Our target was LPXK, a probable mitochondrial tetraacyldisaccharide 4'-kinase from Arabidopsis thaliana: IASSLYGVALQIRRSLYRYSLLQKHRLPVPVISVGNLSWGGNGKTPMVEYISQFLVDSGLTPLILTRGYAGGDEVKMLERHLRGGPVKIGVGANRAATAALFLDKYGCVDSSSLRSFFDLHERAQVWTISEKIGCIILDDGMQHWSLSRDLEIVMLNGLNPWGNGHLMPHGPLREPLLALERADVAVVHHVDLITKQSLRDIENMIQGFKKSIPIFYSKMVPKYLFDVKNARSHVALEALRCASVLCVSAIGSADAFVKSIEMTGAHYVDRLDFSDHHLFEAEDVETMSRRAKGLEHKSNCKPIIVVTEKDYDRDPEILKCLDSYTVLVLCSELQITPILETDVDSFNYTLMKALAAKFYVSS

Our starting binder was a 124-residue nanobody: QVQLVESGGGVVQPGRSLRLSCAASGFTFSSYAMGWYRQAPGKQRELVASISYGGSTINYADSVKGRFTISRDNSKNTMYLQMNSLKPEDTAVYYCARVEVYETSGYYEVFDYWGQGTQVTVSS

The site on the target combined a glycine-rich loop from Arg67 to Gly72, a helix carrying Lys76 and Glu79, a strand from Lys88 to Val91, and a helical face from Ala97 to Tyr106. I'll number residues sequentially along each chain, without an antibody scheme. Every structure and binding effect here was computed, and none was measured. The starting nanobody had no reliable predicted position on the target.

## Variant 1

We began with Y53S, E103D and T104S, and the computed outcome was flat: as poor as the start. These swaps in CDR2 and CDR3 still gave no convincing complex, so there were no contacts to compare. The starting design remained the current lead.

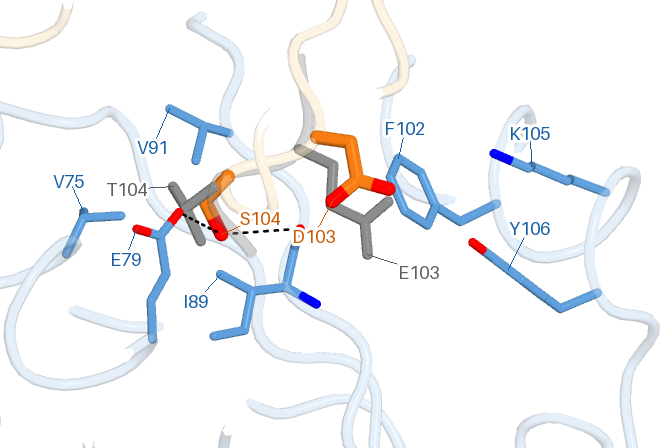
T104S and E103D near target Glu79, Ile89, Phe102 and Tyr106, with the old binder overlaid on the new pose, old side chains gray, new ones orange and target residues blue. The close-ups each come from a single predicted structure, whose polar contacts are dashed; the discussion ignores those that don't recur across predictions.

## Variant 2

With Y53T, E103V and Y108V, the binder was predicted to bind just as poorly as the current lead. Three small, branched side chains left its placement uncertain, and none was kept.

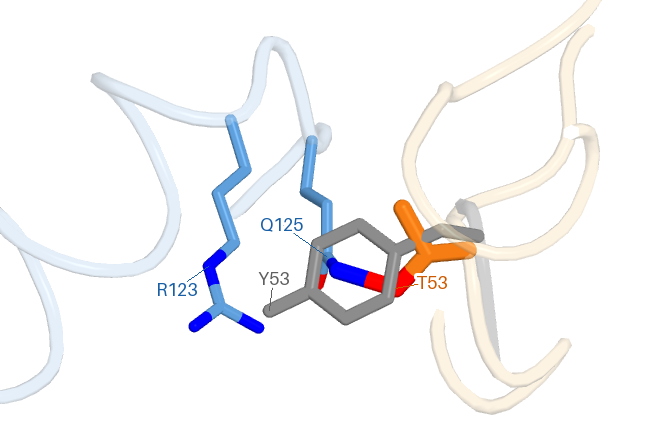
Y53T near target Arg123 and Gln125, with the old binder overlaid on the new pose.

## Variant 3

For S30D, S31D and Y53S, predicted affinity went up. The binder now had a credible placement, with its Asp31 forming a salt bridge to target Arg67. Its Ser53 grazed target Gly68, while Asp30 made no lasting contact. Charge pairing or reduced bulk beside the loop may have helped, although Y53S had not rescued variant 1. All three swaps went forward.

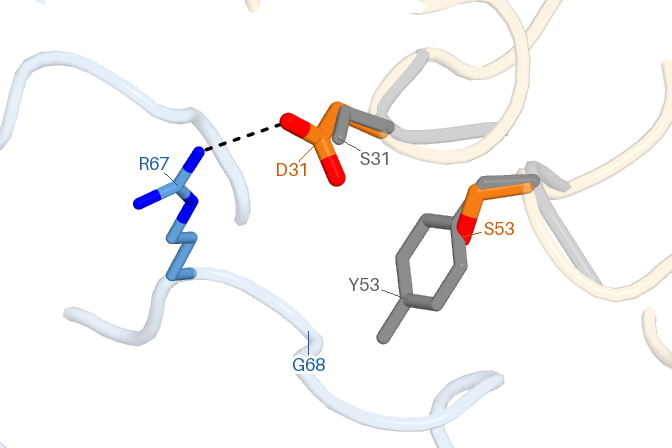
Y53S and S31D near target Arg67 and Gly68, with the old binder overlaid on the new pose.

## Variant 4

Following D31E, E100R, E103W and Y108M, the modelled complex was less stable. In the current lead, binder Glu103 lay against target Phe102 and hydrogen-bonded to Tyr106. Binder Tyr108 nestled against target Leu101, Phe102 and Lys105, with a hydrogen bond to the Leu101 backbone. The variant could no longer be placed reliably. Disturbing that patch was a plausible cause, but the binder's salt-bridging Asp31 and lightly engaged Glu100 changed too. The swaps were dropped.

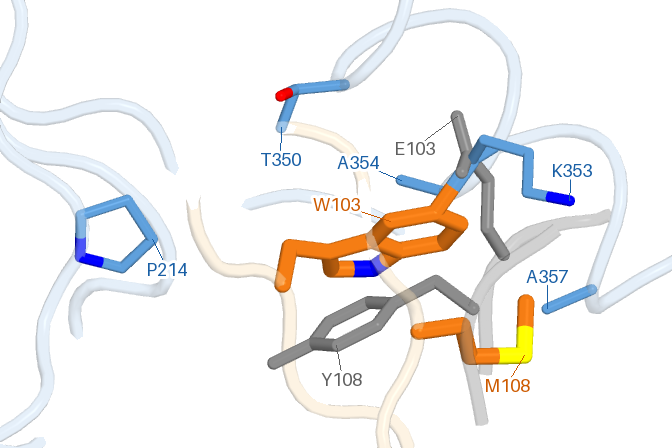
E103W and Y108M near target Pro214, Thr350 and Lys353, with the old binder overlaid on the new pose.

## Variant 5

The Y102I, Y108E variant seemed, in the model, to bind less strongly than the current lead. Binder Tyr102 had rested on target Val91, their backbones joined by a hydrogen bond. With both tyrosines replaced, no dependable arrangement remained. Perhaps the rings supplied necessary packing, or glutamate sat badly beside the target's hydrophobic Leu101 and Phe102. Neither swap was kept.

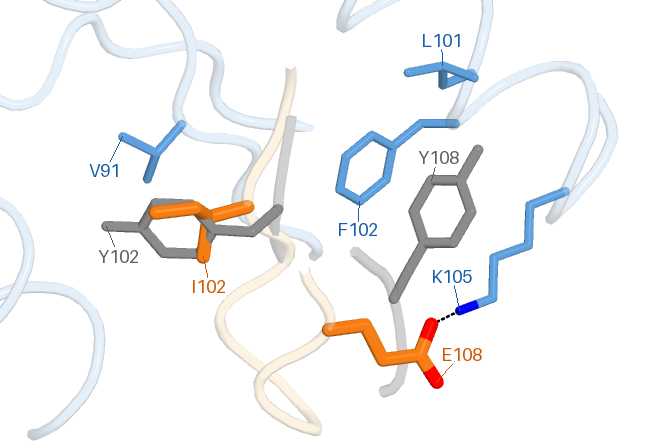
Y102I and Y108E with target Val91, Leu101, Phe102 and Lys105.

## Variant 6

Next came D30S and D31Y, and the predicted hold was about the same. Neither new residue touched the target consistently. Notice that the salt bridge to target Arg67 disappeared at no evident cost, suggesting it was dispensable. The current lead stayed.

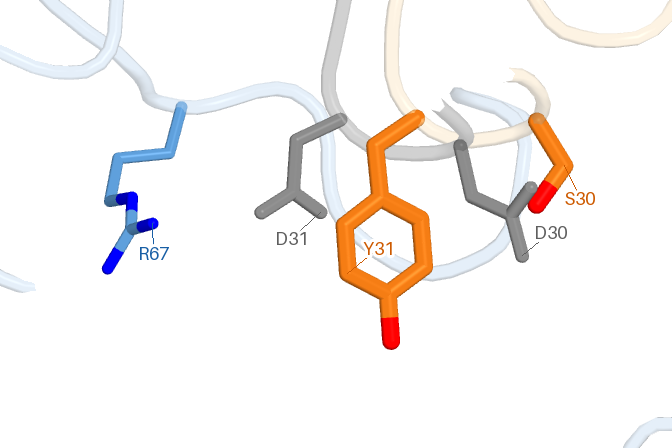
D31Y and D30S with target Arg67.

## Variant 7

Computed against the current lead, D30S, D31S, E100Q and Y107K were strongly positive for binding. Binder Glu100 had only skimmed the target around Val91 and Ala97, whereas Gln100 settled against target Leu101. Glutamine is about the size of glutamate but uncharged, which may suit a hydrophobic neighbour better.

I can't credit that swap alone, though. Binder Lys107 brushed target Lys105 and Tyr106, where Tyr107 had made no persistent contact. Binder Ser31 traded the salt bridge for light contact with target Arg67 and Ala93, and position 30 stayed uninvolved. This became the current lead.

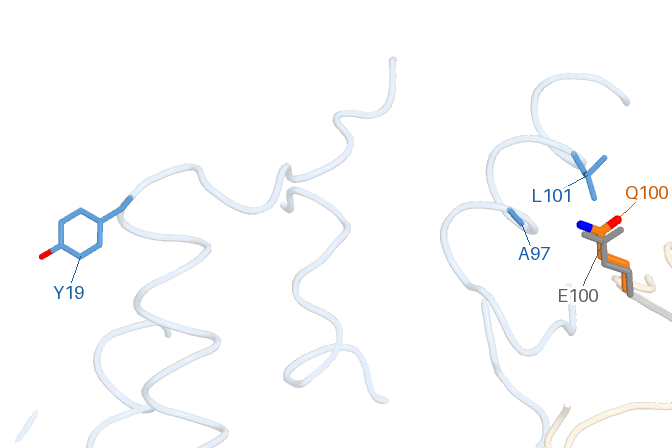
E100Q with target Tyr19, Ala97 and Leu101.

## Variant 8

As for V110R, the binder was predicted to bind much like the current lead. Arginine leaned on target Leu101 as valine had, perhaps through its hydrocarbon stem. Binder Tyr108 lost its hydrogen bond to the target backbone without apparent penalty. The swap was not kept.

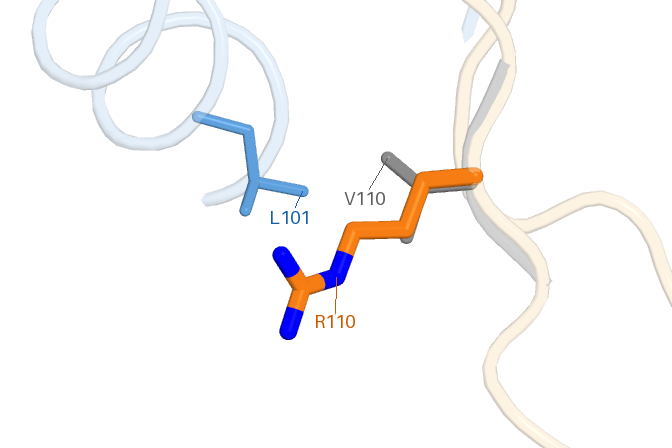
V110R with target Leu101.

## Variant 9

For S31D, S56D and K107E, predicted affinity stayed about level. Binder Asp31 regained the salt bridge to target Arg67, and Asp56 turned serine's hydrogen bond with target Lys76 into another. Binder Glu107 only grazed target Tyr106. Pairing charges means stripping water from them, which may have offset any gain. The current lead was unchanged.

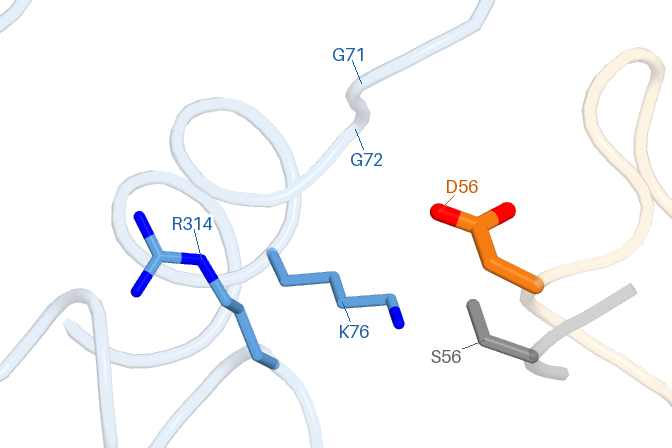
S56D with target Gly71, Gly72, Lys76 and Arg314.

## Variant 10

Following S31D, S56D and V99F, the complex was predicted to be less stable. Binder Asp31 again paired with target Arg67, while Asp56 met target Gly71, Gly72 and Lys76 without a salt bridge. Binder Ser53 gained a hydrogen bond to the target backbone, and Tyr108 lost its own.

Neither residue at binder position 99 steadily touched the target. Since variant 9 tolerated both aspartates, I suspect the bulky phenylalanine disturbed CDR3 indirectly. The variant was dropped.

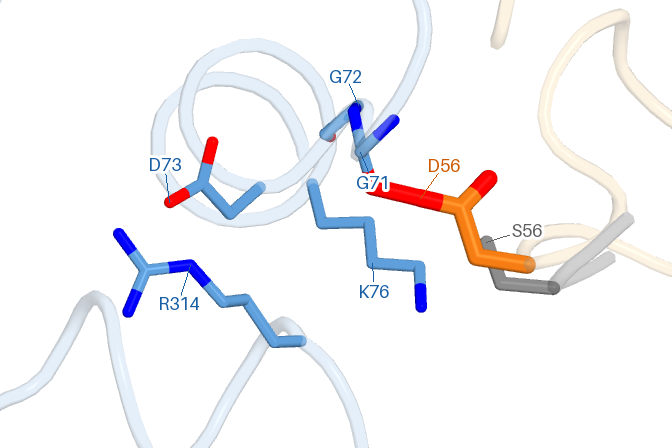
S56D with target Gly71, Gly72, Asp73 and Lys76.

## Variant 11

The S31D, S53Y, S56D variant appeared, by prediction, to bind about as strongly as the current lead. Where binder Ser53 had just reached target Gly68, tyrosine covered Gly68 through Ala70 and hydrogen-bonded to that loop's backbone. Both aspartates formed their salt bridges. The extra contacts didn't explain the level result, and the current lead stood.

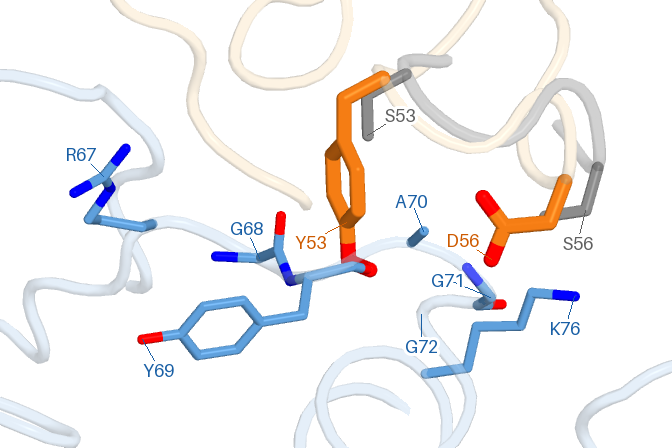
S53Y and S56D with target Arg67 through Gly72 and Lys76.

## Variant 12

The next swap was S50V, and the modelled hold was probably looser. Neither serine nor valine made regular contact with the target, yet the binder shifted position. Direct contacts offered no explanation, and serine stayed.

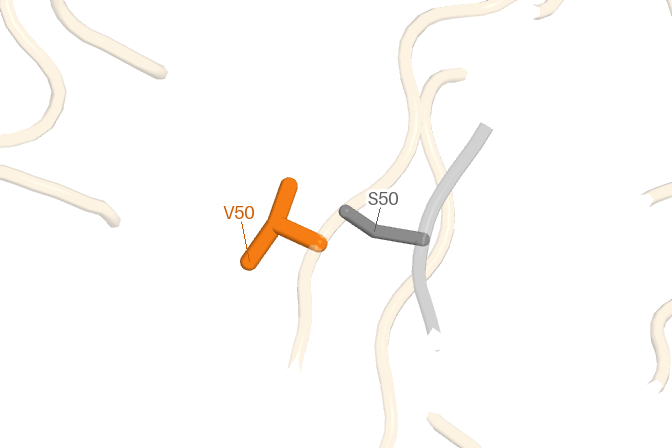
S50V, with no target residue close enough to draw.

## Variant 13

Against the current lead, S50L, S56D and E109R computed as positive for binding. Binder Asp56 pressed against target Lys76, replacing serine's hydrogen bond with a salt bridge. Binder positions 50 and 109 had no stable target contact before or after, and Val110 lost touch with target Leu101.

It's tempting to credit the bridge, but variants 9 and 11 had it without improving. Leu50 or Arg109 may therefore have contributed indirectly. All three swaps went forward.

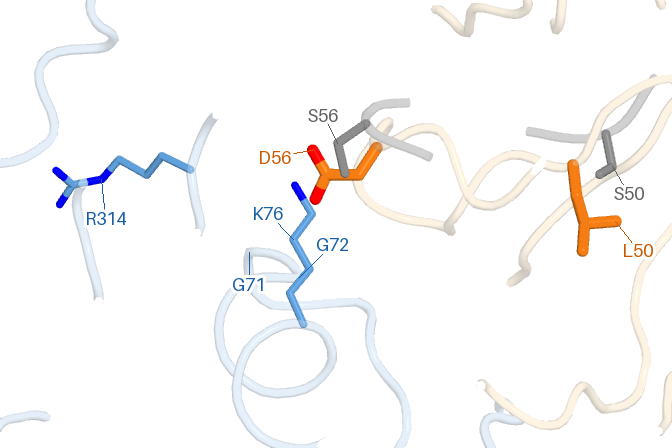
S56D and S50L with target Gly71, Gly72, Lys76 and Arg314.

## Variant 14

With T57W, Q100K and Y102W, predicted binding was probably looser. Binder Trp57 gained packing against target Val75, Lys76 and Glu79, while Lys100 and Trp102 preserved their predecessors' contacts. However, binder Asp56 exchanged its salt bridge for hydrogen bonds with target Gly72 and Lys76. That rearrangement, or a charge beside target Leu101, may have outweighed the new packing. The swaps were dropped.

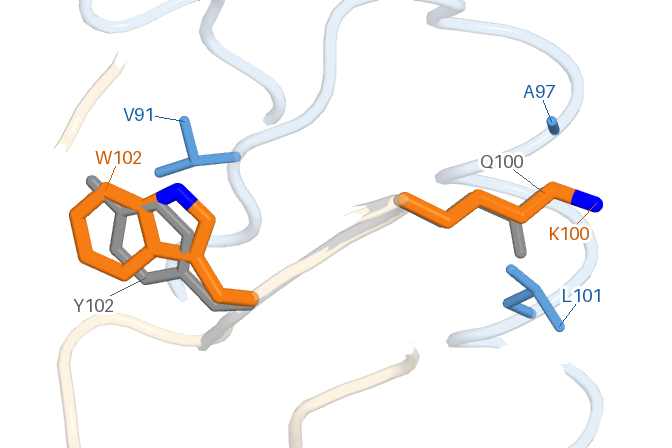
Q100K and Y102W with target Val91, Ala97 and Leu101.

## Taking stock

The best design was variant 13, carrying S50L, Y53S, S56D, E100Q, Y107K and E109R: QVQLVESGGGVVQPGRSLRLSCAASGFTFSSYAMGWYRQAPGKQRELVALISSGGDTINYADSVKGRFTISRDNSKNTMYLQMNSLKPEDTAVYYCARVQVYETSGKYRVFDYWGQGTQVTVSS

It was predicted to bind far better than the start, with moderate confidence in its interface.

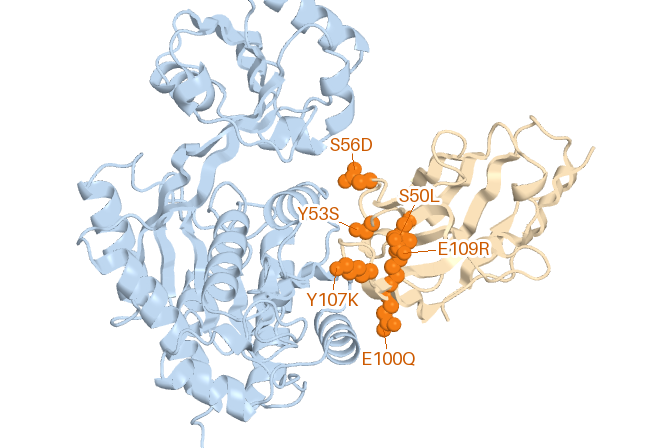
The whole final complex, with the target pale blue, the binder pale orange and side chains that differ from the start as orange spheres.

So what did this target want? The predictions favored a CDR3 spanning its strand and helical face. Binder Tyr102 and Thr104 paired backbones with target Val91 and Ile89, and Thr104 also hydrogen-bonded to target Glu79. The binder's hydrophobic Val101, neutral Gln100 and aromatic Tyr108 gathered around target Leu101, while its Glu103 hydrogen-bonded to target Tyr106. In CDR2, the favored design set a small Ser53 against target Tyr69, though tyrosine was tolerated, and an acidic Asp56 against target Lys76.

The predictions argued against replacing the binder's Tyr108 together with Tyr102 or Glu103 and, more tentatively, against bulk at 99, charge at 100 and valine at 50. Most of those lessons came from combined swaps. Above all, they favored preserving the CDR3 fit, since extra contacts elsewhere did not reliably improve predicted binding.